# Substitutions in a minibinder against a Vibrio RiboL-PSP-HEPN domain-containing protein

Target sequence: MESSAKQGFRFARFMRLLPVGEDKVLVVLKGHLLIEELLSDILTLHLSLDNPLGIKITNNMMFAKKLELCWALSKSTELPDEFWVAIKKLNTIRNKYSHNISPSGIDVTIQDFTCEVERLDPFGYIKDGGDSKFEISISCLYIMLNEQLGALRNS

Starting binder sequence: SEKEAEKLLERMFKFVFGQYFVVKRKHKGNVKKIRKDLFKAFLKQMKKEGVKLSEKDLKEIFNLLFDALVNAESEKDMLEALDKALDIIKKAS

The target was a RiboL-PSP-HEPN domain-containing protein from Vibrio, possibly a single domain of it, and the binder had 93 residues. The site joined the target's N-terminal helix and flanking loops, from Met1 to Val20, with a second region running from about Tyr125 to Glu147. Binder helix 1 spanned both, helix 3 lay against target Phe11, Ala12, Met15 and Arg16, and helix 4 covered the stretch from target Met1 to Phe9.

All structures and binding outcomes were predicted computationally, and none was measured. Each step was made on, and compared with, the best design so far, termed the baseline.

## Step 1: E6M, F15I, Y20H and E75L

In binder helix 1, Glu6 touched target Met1, Phe15 grazed Tyr125 and Tyr20 rested on Met15. Glu75, in helix 4, lay against target Lys6 and Phe9. Against the baseline, this variant lost heavily on predicted affinity.

Met6 and His20 kept their partners, Ile15 had no stable one, and Leu75 touched target Ala5 and Lys6 but left Phe9. The salt bridge from binder Lys14 to target Glu147 also disappeared. Removing an acid beside target Lys6 may have contributed, although no substitution was isolated.

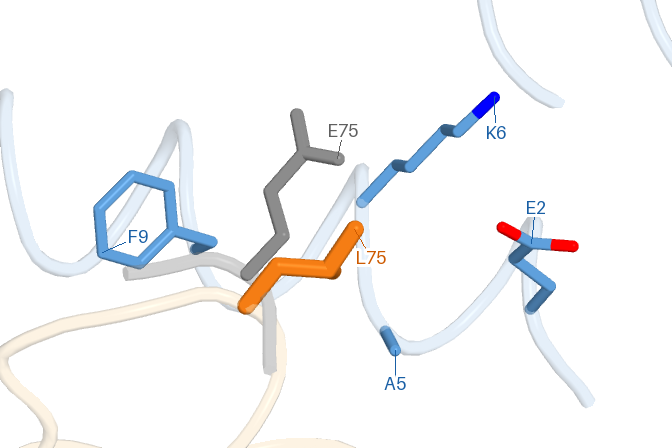
E75L beside target Glu2, Ala5, Lys6 and Phe9, with the old side chain in gray, the new one in orange and target residues in blue. Dashes in these pictures mark polar contacts in a single prediction; the text follows the consensus of the predictions, so the two can differ.

## Step 2: Q19V, R25T, N71L and S74W

Arg25 of binder helix 1 contacted target Asp131 and Ser132, while binder Gln19, Asn71 and Ser74 only brushed Tyr125, Arg16 and Phe9, respectively. For predicted binding, the combination was harmful.

Thr25 touched target Val20 and Ser132, Val19 settled against Tyr125, Leu71 had no lasting contact, and Trp74 remained marginal. Binder Phe13 and Phe17 lost some nonpolar contacts, which, along with the removal of a positive charge near target Asp131, may account for the decline.

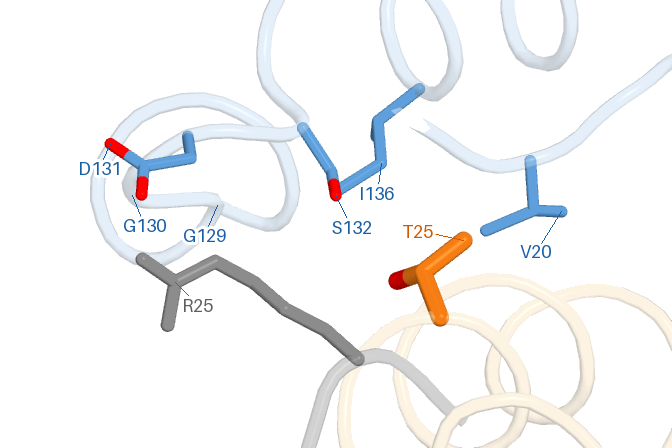
R25T with target Val20, Gly129, Gly130, Asp131, Ser132 and Ile136.

## Step 3: E10D

Glu10, in binder helix 1, formed a hydrogen bond with target Ser4. Checked in silico, E10D made little difference to binding.

The shorter acid lost that bond and sat near the like charge of target Glu147, while binder Glu75 gained a salt bridge to target Lys6. Either these changes offset each other or the bond to Ser4 was worth little.

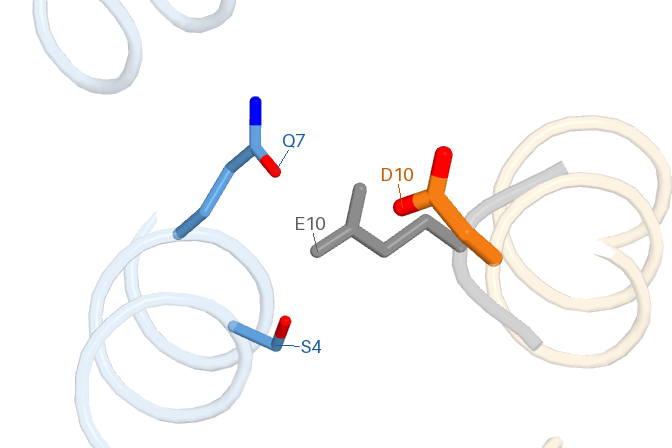
E10D with target Ser4 and Gln7.

## Step 4: G18W

Gly18, in binder helix 1, made only glancing contact with target Tyr125 and Ile143. The computed change in binding for G18W was negligible.

Trp18 reached target Phe123, Tyr125, Cys140 and Ile143, while binder Lys14 lost its packing against Glu147. The contacts did not explain why covering this hydrophobic patch brought no benefit.

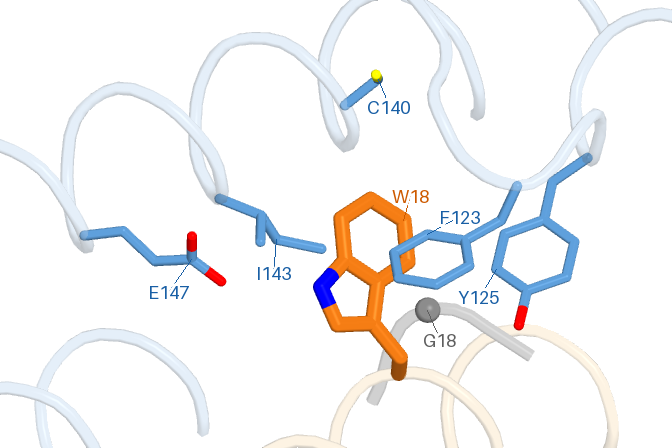
G18W with target Phe123, Tyr125, Cys140, Ile143 and Glu147.

## Step 5: F13M, F17W, G18L and R25Q

Along binder helix 1, Phe13 lay on target Gly8 and Phe11, and Phe17 on Phe11, Phe14, Met15 and Ile143. Binder Gly18 skirted Tyr125 and Ile143, and Arg25 met Asp131 and Ser132. When these substitutions were introduced, predicted binding held steady.

Leu18 covered the patch around target Tyr125, and Gln25 touched Val20 and hydrogen-bonded to Ser132. Met13, however, scarcely reached the target, and Trp17 gave up Phe14 and Met15 while gaining Gly8. Gains and losses may have cancelled.

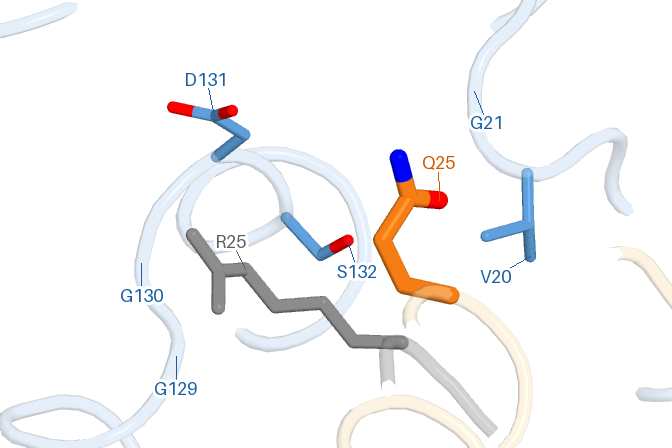
R25Q with target Val20, Gly21, Gly129, Gly130, Asp131 and Ser132.

## Step 6: E75K

Glu75 of binder helix 4 lay against target Lys6 and Phe9. With E75K in place, the binder was predicted to underperform the baseline.

Lys75 kept both neighbours, which pointed to charge as the likely cause. An acid can attract target Lys6, whereas another lysine would repel it. This reading also fitted the loss of the acid in step 1.

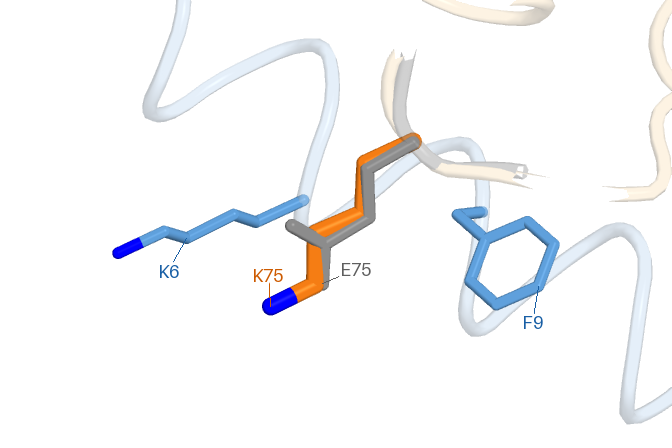
E75K with target Lys6 and Phe9.

## Step 7: S74A

Ser74, in the loop before binder helix 4, only grazed target Phe9. Against the baseline, S74A tied on predicted affinity.

Ala74 was equally peripheral, although binder Glu75 gained a salt bridge to target Lys6. The serine hydroxyl apparently contributed little.

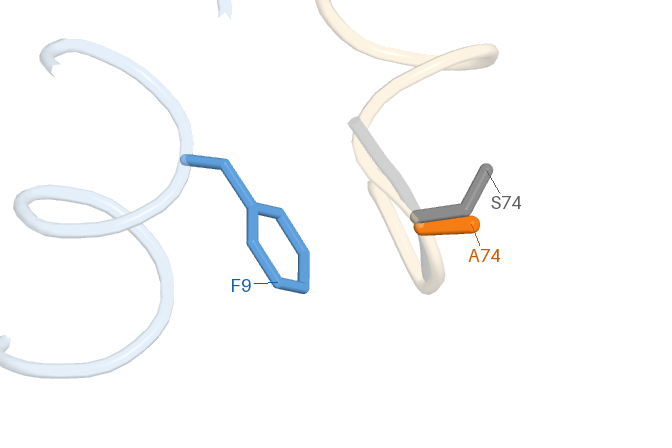
S74A with target Phe9.

## Step 8: L79I

Leu79, in binder helix 4, sat against target Met1, Glu2 and Ala5. For modelled binding, L79I was detrimental.

Ile79 retained only Ala5, and binder Leu69 lost contact with target Ala12. Isoleucine branches closer to the backbone than leucine, and that shape probably kept it from reaching the target's N-terminus.

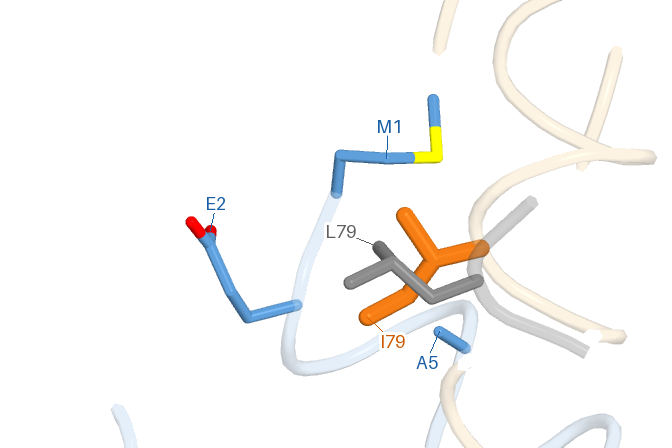
L79I with target Met1, Glu2 and Ala5.

## Step 9: L79Y

The same binder leucine, in contact with target Met1, Glu2 and Ala5, was next replaced by tyrosine. Assessed computationally, L79Y looked equivalent to the baseline.

Tyr79 preserved these contacts, though binder Glu6 parted from Met1. Taken with L79I, this suggested that reach mattered more here than close chemical resemblance to leucine. The starting design remained the baseline.

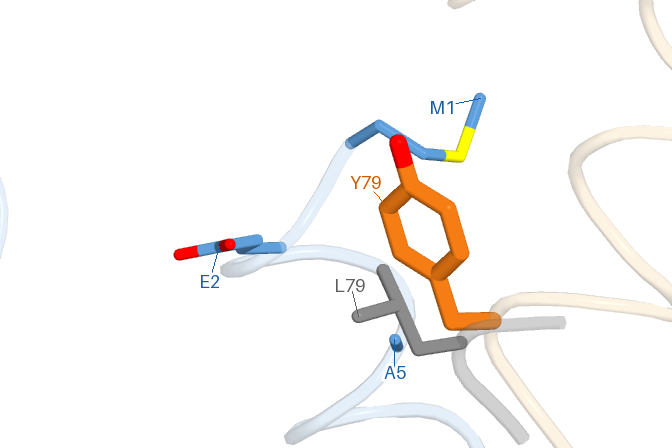
L79Y with target Met1, Glu2 and Ala5.

## Step 10: F13K

Phe13 of binder helix 1 rested on target Gly8 and Phe11. The computed effect of F13K was an increase in binding, and the variant became the baseline.

Lys13 only skimmed target Ser4, Gln7 and Gly8. Elsewhere, binder Phe17 exchanged target Phe14 for Gly8, binder Phe21 and Val22 gained Tyr125, and binder Lys14 lost its salt bridge to Glu147. A flexible, polar side chain may have suited the edge formed by Ser4 and Gln7 and let the helix resettle, but the lysine's own contacts did not explain the gain.

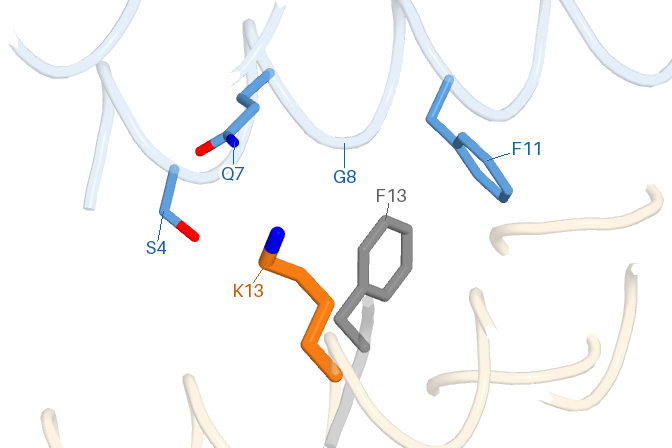
F13K with target Ser4, Gln7, Gly8 and Phe11.

## Step 11: A72E

Ala72, in the loop after binder helix 3, hydrogen-bonded through its backbone to target Arg16. When A72E was introduced into the baseline, predicted binding declined sharply.

Glu72 hardly contacted Arg16, and the backbone hydrogen bonds from binder Leu69 and Val70 to that arginine vanished too. Although an acid might seem a natural partner for arginine, the larger side chain probably disrupted a backbone arrangement that already held it.

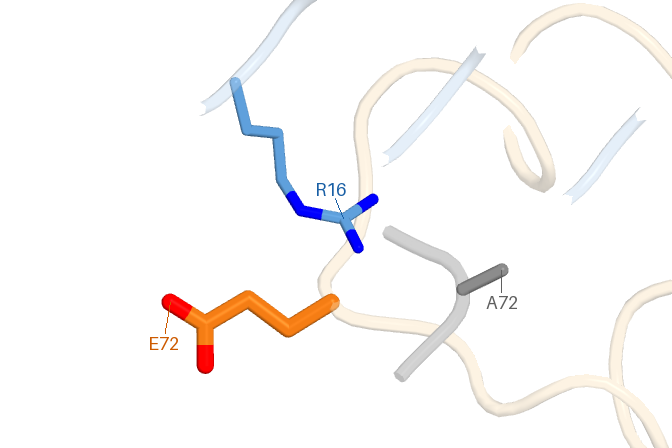
A72E with target Arg16, the old binder superimposed on the new pose.

## Step 12: F21V, R25Y, S74F and M78W

In binder helix 1, Phe21 contacted target Met15, Tyr125, Ile136 and Ser139, while Arg25 now only brushed Val20 and Ser132. Binder Ser74 grazed Phe9, and Met78, in helix 4, lay over Ala5, Gly8 and Phe9. With these substitutions in place, the binder outperformed the baseline in the prediction, and all were carried forward.

Val21 sat among target Phe11, Met15, Ile136 and Ser139. Tyr25 hydrogen-bonded to the backbone of target Pro19 and lay against Val20, Ser132, Glu135 and Ile136. Phe74 stayed peripheral, Trp78 added target Ala12, and binder Val70 lost its bond to Arg16. The helix 1 pair offered a plausible explanation, but this step alone could not assign credit.

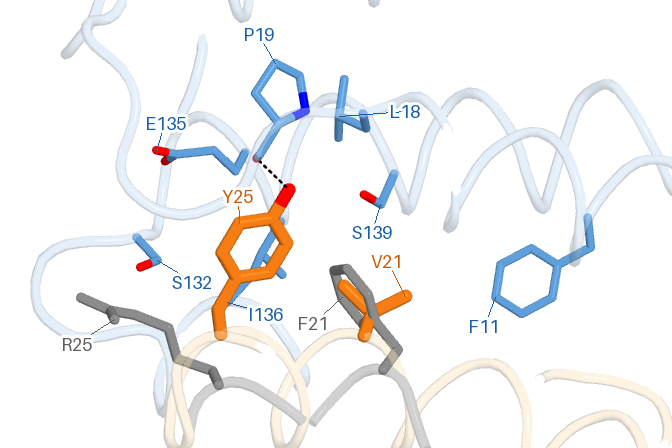
F21V and R25Y with target Phe11, Leu18, Pro19, Ser132, Glu135, Ile136 and Ser139.

## Step 13: W78M

Binder Trp78, which covered target Ala5, Gly8, Phe9 and Ala12, was returned to methionine. Against the baseline, W78M won on predicted affinity and was retained.

Met78 gave up Ala12, but binder Ala72 gained contact with target Phe9, and Leu79 with Glu2. Flexible methionine probably fitted this face of the target helix better than a bulky indole ring. The preceding gain therefore seemed to have come despite M78W.

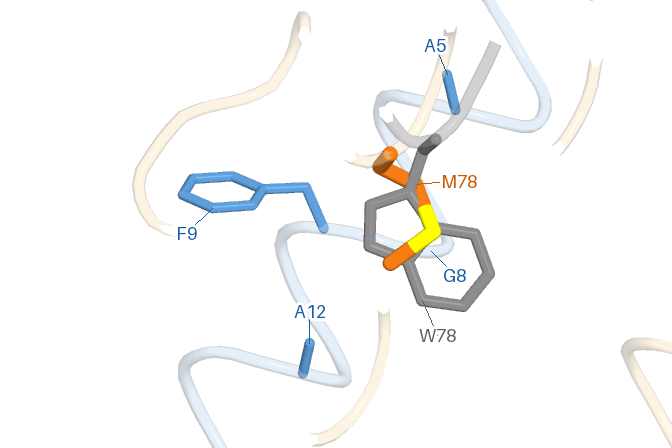
W78M with target Ala5, Gly8, Phe9 and Ala12.

## Step 14: K13M, V21Q, V22I and F74S

Binder Lys13 skimmed target Ser4 and Gly8, and Val21 sat among Phe11, Met15, Ile136 and Ser139. Binder Val22 touched Tyr125, and Phe74 grazed Phe9. For predicted binding, this set was harmful.

Gln21 contacted target Met15 and Tyr125 but lost Phe11, Ile136 and Ser139. Met13 met target Ser4, while Ile22 and Ser74 kept their predecessors' contacts. A polar amide in a largely hydrophobic pocket was a likely cause, though it was not tested alone.

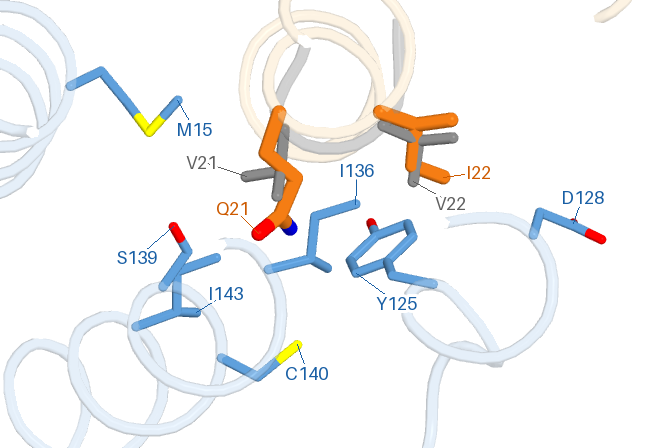
V21Q and V22I with target Met15, Tyr125, Asp128, Ile136, Ser139, Cys140 and Ile143.

## Step 15: E10N, Y20L, A72Q and E75R

Binder Glu10 hydrogen-bonded to target Ser4, and Tyr20 rested on Met15. Binder Ala72 touched Phe9 and bonded to Arg16, while Glu75 lay against Lys6 and Phe9. Checked in silico, the variant looked like a much weaker binder.

Asn10 lost its hold on the target, whereas Leu20 kept Met15. Gln72 retained the backbone bond but left Phe9, and Arg75 placed a positive charge near target Lys6. Repulsion there would agree with E75K, although the other substitutions may have added to the loss.

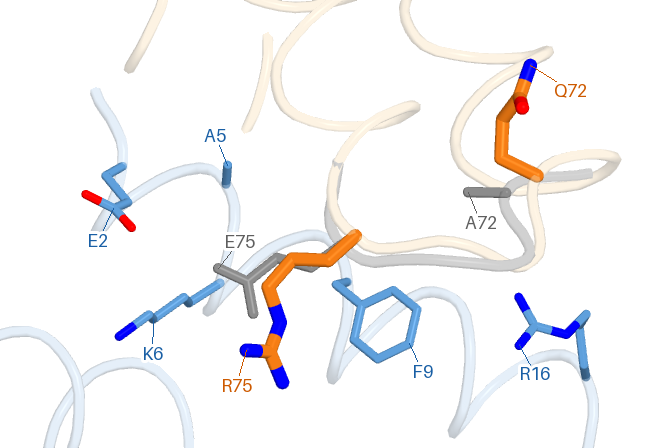
A72Q and E75R with target Glu2, Ala5, Lys6, Phe9 and Arg16.

## Step 16: V21F

Binder Val21, seated among target Phe11, Met15, Ile136 and Ser139, was returned to phenylalanine. The computed change for V21F was a large decrease in binding.

Phe21 gained target Tyr125 and Ile143 but lost Ile136. Its ring may have been too bulky for helix 1 to seat well with Tyr25 one turn away. This reversion isolated a strong predicted preference for valine over phenylalanine, at least in this background.

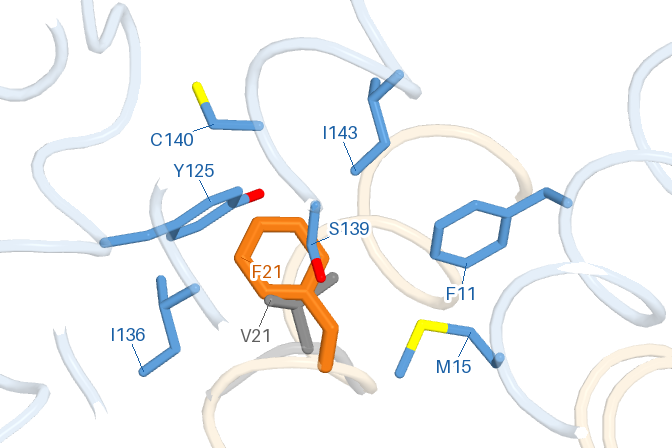
V21F with target Phe11, Met15, Tyr125, Ile136, Ser139, Cys140 and Ile143.

## The design carrying F13K, F21V, R25Y and S74F

The variant from step 13 ranked highest overall. Its interface was modelled with confidence, and its predicted binding was far better than that of the starting design.

Final binder sequence: SEKEAEKLLERMKKFVFGQYVVVKYKHKGNVKKIRKDLFKAFLKQMKKEGVKLSEKDLKEIFNLLFDALVNAEFEKDMLEALDKALDIIKKAS

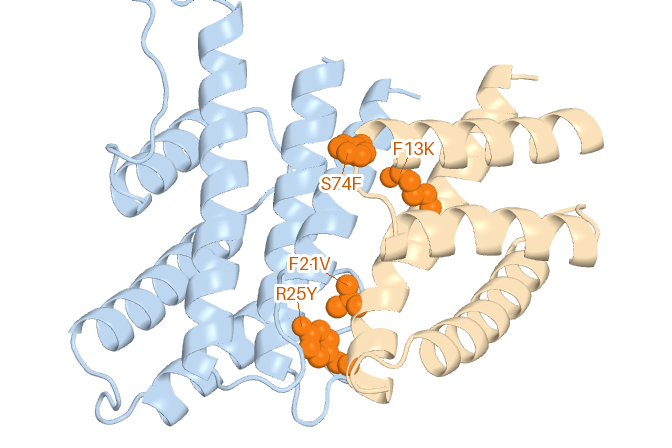
The whole final complex, with the target in pale blue, the binder in pale orange and side chains that differ from the start as orange spheres.

On binder helix 1, the predictions favored a small hydrophobic residue at position 21, facing target Phe11, Met15 and Ile136, with Phe17, Tyr20 and Val22 supplying the surrounding nonpolar contacts. Tyr25 bridged target Pro19 and the region around Ser132, although its contribution was never isolated. Lysine was preferred to phenylalanine at position 13, while extra bulk at position 18 brought no gain.

Across the rest of the binder, they favored alanine at position 72, where its backbone and that of Leu69 held target Arg16, and glutamate at 75, beside target Lys6. Flexible methionine suited position 78, and leucine or tyrosine suited 79, which covered the target's N-terminus together with Leu82 and Leu86. Position 74 stayed peripheral with every side chain tried. The predictions argued against phenylalanine at 21 alongside Tyr25, glutamate at 72, positive charge at 75, tryptophan at 78 and isoleucine at 79, and less certainly against a polar residue at 21.